A tyrosine on one helix of the archaeal 30S ribosomal protein S9 is the landmark of the site considered here. It belongs to a hydrophobic patch bordered by charged side chains and a glycine-rich loop, and the binder is a helical miniprotein of 92 residues. All structures and binding outcomes below are computational predictions, not measurements.

Target sequence: MASKKKGISTKGKKKEAKARATITAGKGVVRINSRSIETIPQEYIRQFIREPIDLCPHISQQVDIEVDAMGGGFVGQAVAARSAIAKALIEYAHDERLKKKFLAYDRLLLVDDPRRVEPKKPLGTKARKRKQLSKR

Starting binder: GPPPRKLTEEEAIARLKNMLREMVEGIEEEAEEDDDEEDVEELAEQFSRFLKRIIMRRLKRSGLPEAAERVKREIDEAFDKALAEYERRRSQ

The two are predicted to dock like this:
């Protein structure tokens, strides 16, 4: 936890994809693998990763976030990065209200992989679970 | 060039369908590396909810709330179709 980082690193995962976000005081720059997220060509990926940033603009405008993403596919890396960013914003702000806002907005902002962080639903079987999945 | 014009309902739907196609292709590529059908379903649900949020916000801001509801249903149908196709290929 070097002084350059202001002490905060967080992680996100989606299956084989992993991301580590490092948040420091700054001016609103967010990068993944040394490239600004604004240069990502796929609009849906850009907007997906921006969701936690856009939920707390006052904090996001005052920080820089560097994300190292690796493993898995491009979509999985986007999920992992989005989660790492969301966690970094919460840790930086140290604000339970922001955490509650993120969870109400989309639980997956803060939960990496339901199978790794939260036990699977009691039903366990694929067929039964699939018949009920619209409730997720 | 000419000034940008307000998107019509048809143009908004076409742009959404292109984004949805790109999302489905990305999820399918992820699934080829991960033979876990439950993870494909989770990704599809996550991106479906996300896309609906974007479209609802954009169409409501443009004064098209009925189109937003129709497009939301089309997103659900397209993701369900893509998941059914994926499951069919994996089962054969």

In the starting model, the binder's first helix lays Met19, Glu22 and Met23 against that tyrosine, Tyr44, while Glu30 meets the target's loop around Gly73. The second helix presents Leu43, Gln46, Phe47 and Phe50 to a surface that includes the target's Phe48 and Val75. Acidic residues near the turn between these helices pair with the target's Lys14 and Lys15. Each mutant is made from, and compared with, the baseline, meaning the best design up to that point.

## Mutant 1

With E33L/E41F/L43E/F47N, the modelled interface deteriorates sharply, and no reliable pose emerges. In the baseline, binder positions 33 and 41 make little or no contact, whereas Leu43 rests on the target's Lys14 and Val75, and Phe47 on its Tyr44, Phe48, Val75 and Val79. Putting polar groups into this hydrophobic patch is the likeliest cause, although the changes are not tested separately. The starting design remains the baseline.

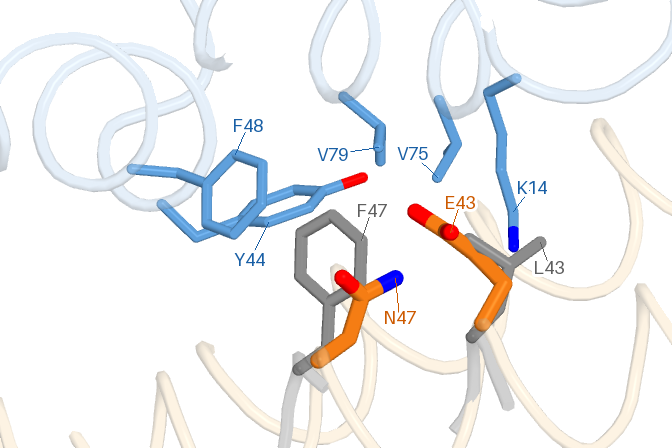
F47N and L43E, laid onto the earlier pose near target Lys14, Tyr44, Phe48, Val75 and Val79, with old side chains gray, new ones orange and target residues blue. Each close-up shows one of several predicted models, with close polar atoms joined by dashes; the description keeps to bonds found in a majority of the models.

## Mutant 2

F50L/A68I improves the modelled interface and becomes the baseline. The binder's Leu50 keeps the phenylalanine's contacts with target Gln47, Phe48 and Glu51 but gives up Tyr44; position 68 makes no steady contact before or after. The pose shifts, adding a salt bridge from binder Asp39 to target Lys14 and losing one from binder Arg53 to target Asp106. The gain could reflect this reseating or altered packing within the binder.

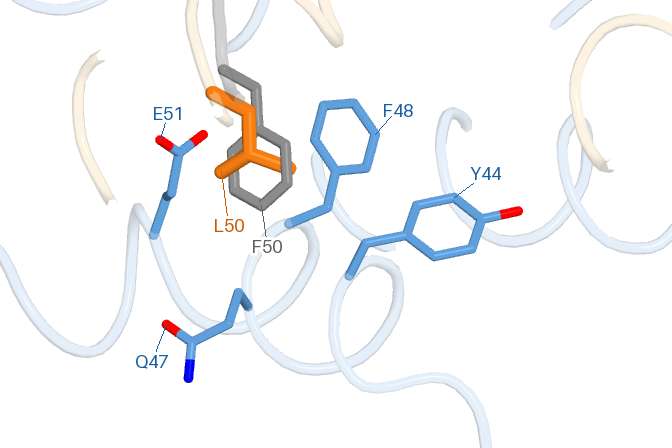
F50L beside target Tyr44, Gln47, Phe48 and Glu51.

## Mutant 3

The single change D39Y improves the modelled interface and is carried forward. The binder's Asp39 forms salt bridges with target Lys14 and Lys15, but also lies near the like charge of Asp113. Tyrosine instead packs against both lysines. An aromatic ring suits their long hydrocarbon stems, and this packing, together with relief of the repulsion, probably outweighs the lost ion pairs.

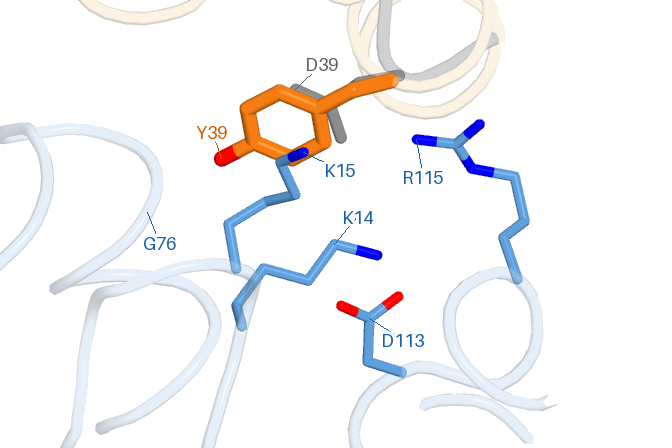
D39Y among target Lys14, Lys15, Gly76, Asp113 and Arg115.

## Mutant 4

Under I27V, the modelled interface deteriorates markedly, so the baseline keeps Ile27. Neither side chain touches the target steadily, yet the binder's nearby Glu30 loses its packing on target Gly73 and its hydrogen bond to the Val75 backbone. The contacts hardly explain so large an effect. Isoleucine may support the binder's core and thereby position the first helix.

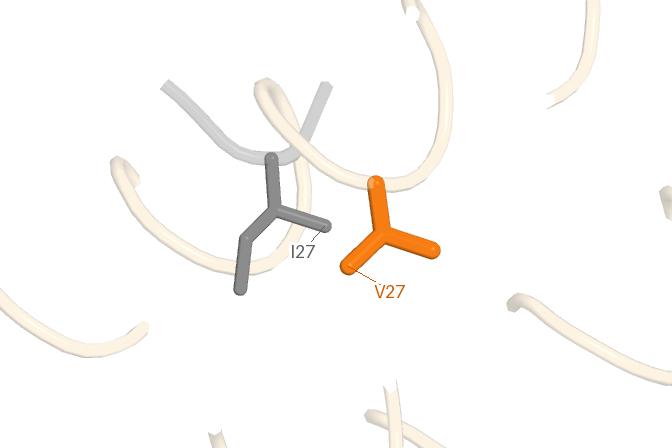
I27V, with no target residue near enough to be drawn.

## Mutant 5

D34N/F47I causes a large deterioration of the modelled interface and is discarded. Neutralizing binder position 34 removes its salt bridge with target Lys15. The binder's Ile47 still reaches target Tyr44 and Phe48 but no longer Val75, and the pose moves. A short, branched side chain may be unable to span the patch as the ring does, though either change could contribute.

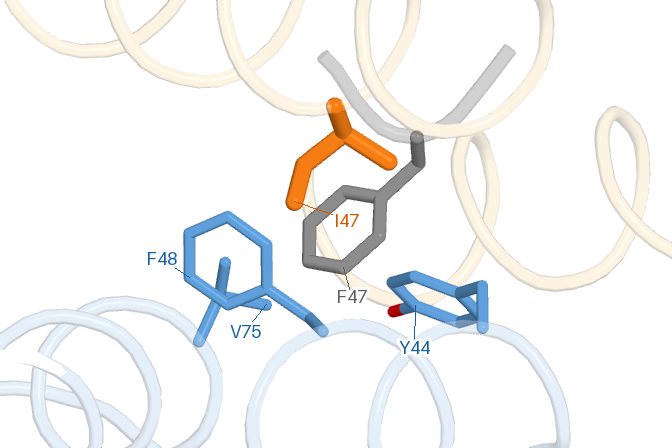
F47I with target Tyr44, Phe48 and Val75.

## Mutant 6

The modelled interface deteriorates with E30A/E42W/R53L/I54V, and the baseline stands. The binder's Trp42 trades salt bridges with target Lys14 and Arg115 for packing on Phe48, Val79, Asp106 and Leu108. However, binder Ala30 cannot form the glutamate's hydrogen bonds to the target's backbone, and Leu53 loses the arginine's hold on target Glu51 and Tyr105. In the shifted pose, binder Val54 moves from target Gln47 to Glu43, and Met19 and Glu22 leave the target's Tyr44. The new packing apparently fails to repay these losses.

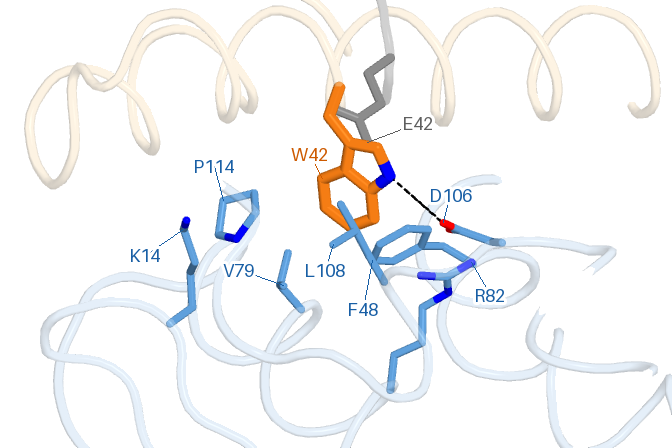
E42W amid target Lys14, Phe48, Val79, Arg82, Asp106 and Leu108.

## Mutant 7

For R15Y/E30Q the modelled interface deteriorates, and neither change is kept. The binder's Tyr15 gains packing and a hydrogen bond with target Glu43, but Gln30 only grazes the target's Gly73–Gly76 stretch as the pose shifts. That stretch leads into a helix, where exposed backbone NH groups generally favor a carboxylate over a neutral amide. Losing this interaction, along with the salt bridge from binder Arg58 to target Glu43, may explain the decline.

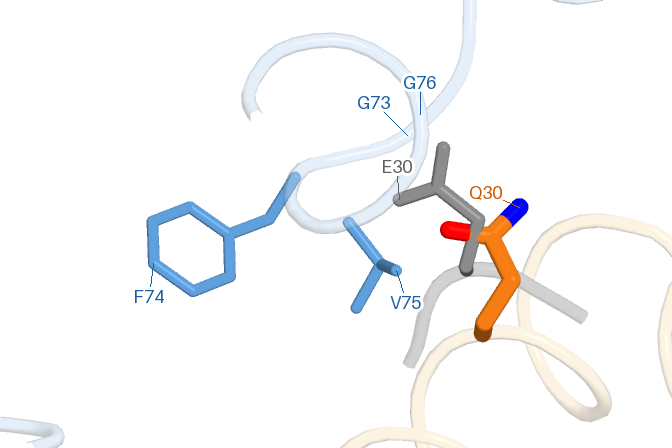
E30Q against target Gly73, Phe74, Val75 and Gly76.

## Mutant 8

E42Q/L43Y/Q46I/L50Q makes the modelled interface deteriorate steeply and is dropped. The binder's Gln42 exchanges salt bridges for a hydrogen bond to target Lys14, and Gln50 keeps target Phe48 but loses Glu51. Binder Ile46 retains the glutamine's partners, while Tyr43 extends beyond target Val75 to Lys14, Gly76 and Val79. The bulkier ring may force the accompanying shift in pose, and a polar residue at 50 may cover the patch poorly.

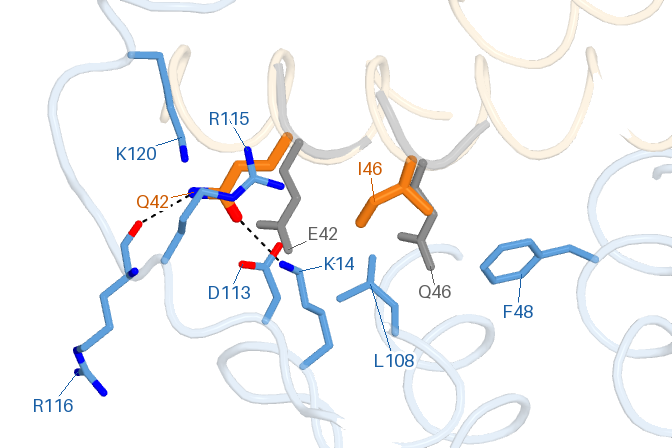
E42Q and Q46I, with the old binder laid onto the new pose, near target Lys14, Phe48, Leu108 and Arg115.

## Mutant 9

A large deterioration of the modelled interface follows R15H/G26A/E38D/I54V, leaving the baseline in place. Binder positions 15 and 26 remain marginal contacts. Shortening binder Glu38 breaks its salt bridge with target Arg115, which binder Asp36 also loses as the pose moves, and Val54 scarcely reaches target Gln47. Individually conservative changes thus seem able to add up to a substantial loss of reach.

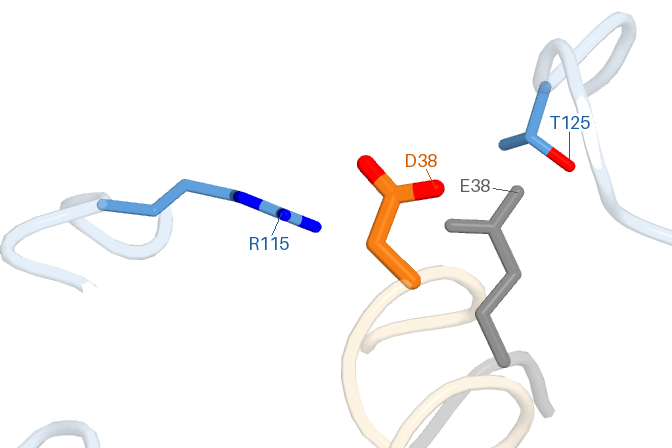
E38D near target Arg115 and Thr125.

## Mutant 10

With E30D/Y39W, the modelled interface deteriorates strongly, and the pair is rejected. The binder's Asp30 keeps the backbone hydrogen bonds to target Val75 and Gly76 and adds one to Phe74. Binder Trp39, by contrast, packs on target Lys15 but loses Lys14. The pose shifts, and the binder's Asp34 and Asp36 both part from Lys15. These contacts cast more suspicion on the larger ring than on the aspartate.

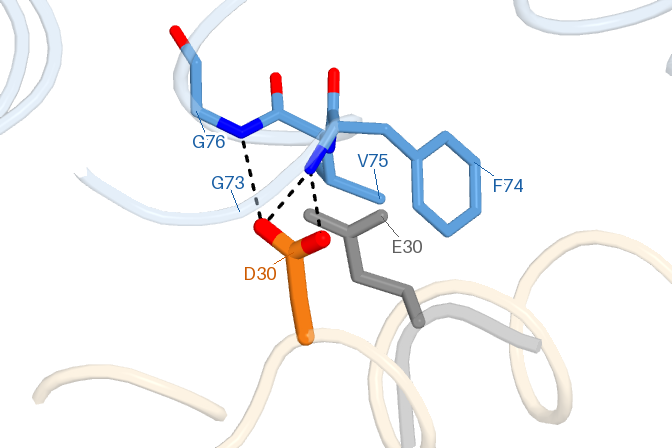
E30D alongside target Gly73, Phe74, Val75 and Gly76.

## Mutant 11

L43F/Q46D leads the modelled interface to deteriorate so severely that no pose can be trusted, and the baseline is unchanged. Before the change, binder Leu43 sits on target Val75, and Gln46 on target Phe48 and Leu108. Phenylalanine may crowd the first site, echoing the tyrosine of mutant 8, while aspartate would press a charge against hydrophobic side chains at the second.

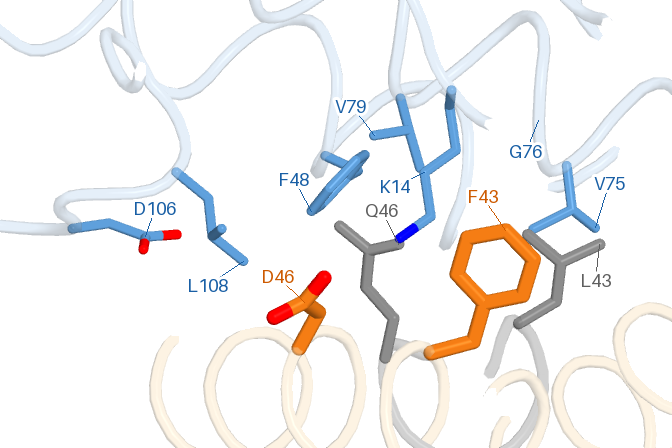
L43F and Q46D with target Lys14, Phe48, Val75, Val79, Asp106 and Leu108.

## Mutant 12

The modelled interface improves with E22D/E30D/E33R/L50F, and all four changes enter the baseline. The binder's Asp22 stays on target Tyr44, Asp30 hydrogen-bonds to the backbone of target Phe74, Val75 and Gly76, and Arg33 packs on target Gly72, which the glutamate only brushed. Restored Phe50 adds contact with target Gln47, and binder Arg53 regains its salt bridge to target Asp106.

No single change can be credited. Still, Asp30 is evidently compatible with a better design when Tyr39 is retained, and the gain in mutant 2 does not establish a general preference for leucine at 50.

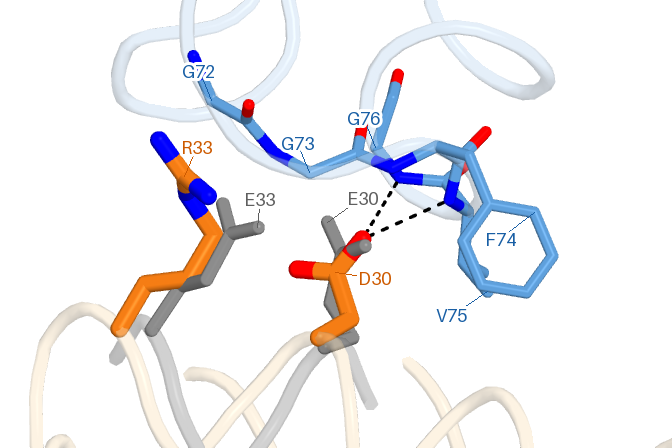
E30D and E33R along the target's stretch from Gly72 to Gly76.

## Mutant 13

E29R leaves the modelled interface about the same and is not adopted. The binder's Glu29 only skims target Phe74, and arginine finds no steady partner. Elsewhere, binder Arg15 gains a salt bridge with target Glu43 while Asp34 loses one with target Lys15. Charge at this peripheral position appears to matter little.

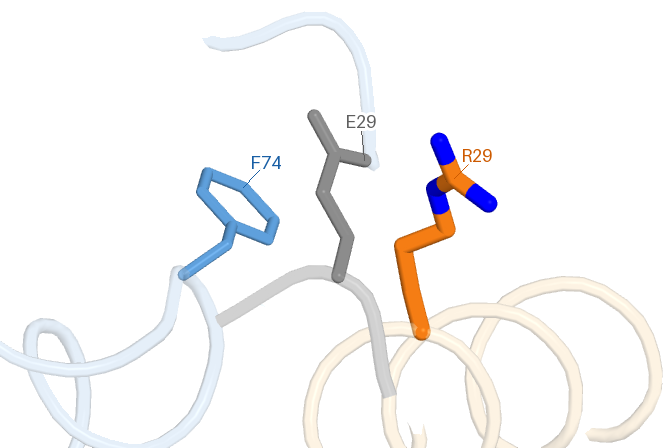
E29R next to target Phe74.

## Mutant 14

With S91A the modelled interface is essentially unchanged, and the baseline retains serine. The position lies at the end of the binder's third helix, where neither residue makes steady contact with the target.

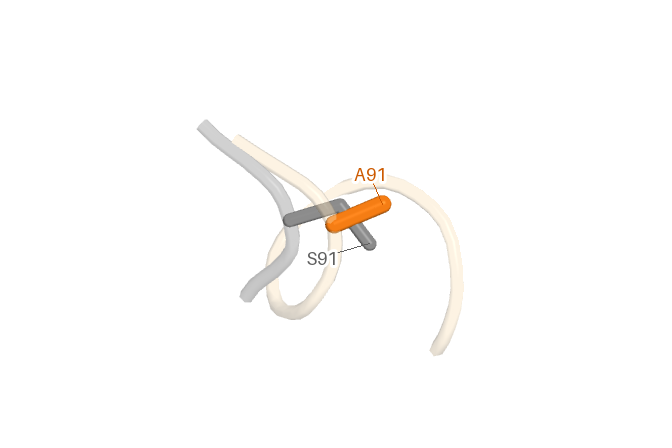
S91A, with no target residue within drawing range.

## Mutant 15

M23A/E42S improves the modelled interface, making it the new baseline. The binder's Ala23 still touches target Tyr44, and Ser42 replaces a salt bridge to target Lys14 with a hydrogen bond. Binder Leu43 now also packs on Lys14, and Gln46 on target Val79; binder Arg15 pairs with target Glu43, although Asp34 releases target Lys15. Smaller side chains may let the helices settle more closely, but the two contributions cannot be separated.

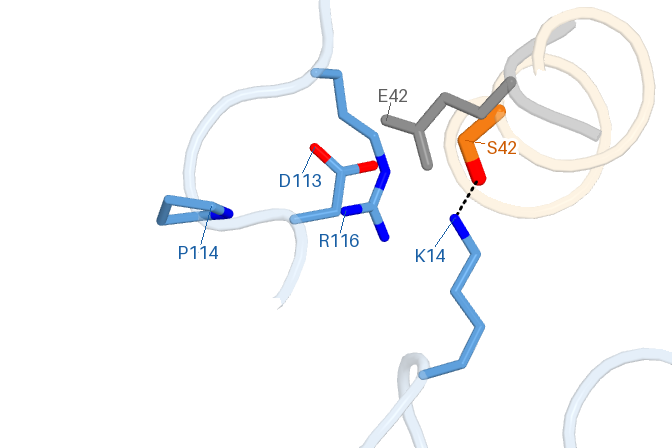
E42S near target Lys14, Asp113, Pro114 and Arg116.

## Mutant 16

Under A23R/D30N/D34A/E45Y, the modelled interface deteriorates drastically and yields no dependable pose, so the baseline holds. Binder Asp34, near the like-charged target Glu16, and the peripheral Glu45 have little to lose. More plausibly, arginine is hard to accommodate where binder Ala23 meets target Tyr44, and Asn30 removes the charge facing the target's backbone, as glutamine did in mutant 7.

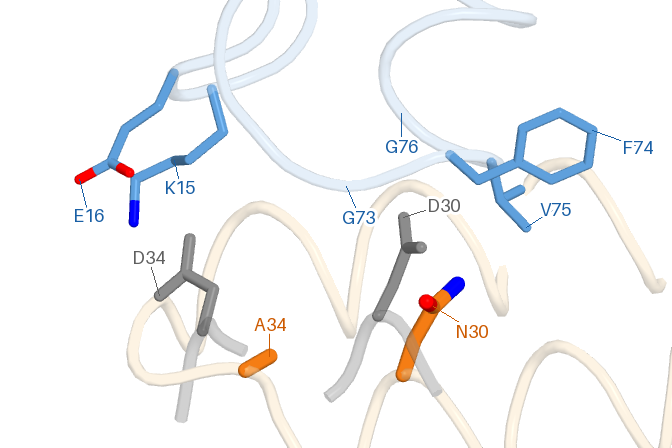
D30N and D34A, laid onto the earlier pose, near target Lys15, Glu16 and Gly73 to Gly76.

## The resulting design

The best design overall is mutant 15, whose confidently modelled interface is predicted to be far better than the starting one. It carries E22D/M23A/E30D/E33R/D39Y/E42S/A68I, with position 50 returned to phenylalanine.

Final binder: GPPPRKLTEEEAIARLKNMLRDAVEGIEEDAERDDDEEYVESLAEQFSRFLKRIIMRRLKRSGLPEAIERVKREIDEAFDKALAEYERRRSQ

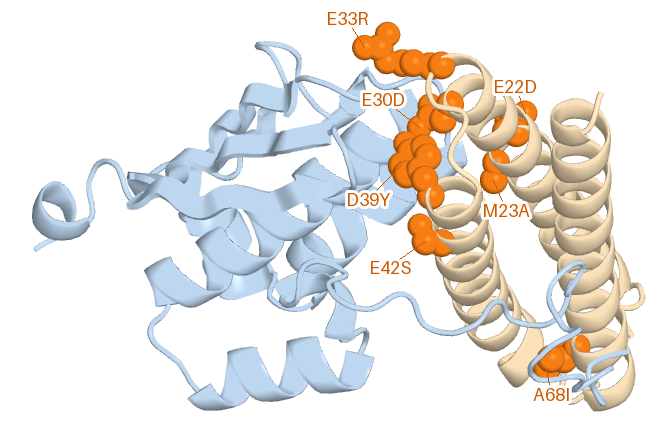
The whole final complex, with the target pale blue, the binder pale orange and side chains that differ from the start as orange spheres.

## What the target wants

The predictions favor a closely fitted hydrophobic center over the target's Tyr44, Phe48 and Val75. On the binder this means leucine at 43, phenylalanine at 47 and phenylalanine or leucine at 50, flanked by Met19 and the uncharged Gln46. They also favor a carboxylate at 30 facing the backbone of target Phe74 to Gly76, and a tyrosine at 39 lying across target Lys14 and Lys15. At the edges, binder Arg15 and Arg58 complement target Glu43, while Arg53 pairs with target Glu51 and Asp106. Small residues suit binder positions 23 and 42, at least together.

The predictions disfavor shortening the binder's Ile27, even though it makes no steady contact with the target. With less certainty, since the evidence comes from combined changes, they also argue against neutralizing position 30, placing aromatic rings at 43 or tryptophan at 39, and introducing charged or additional polar groups into the hydrophobic center.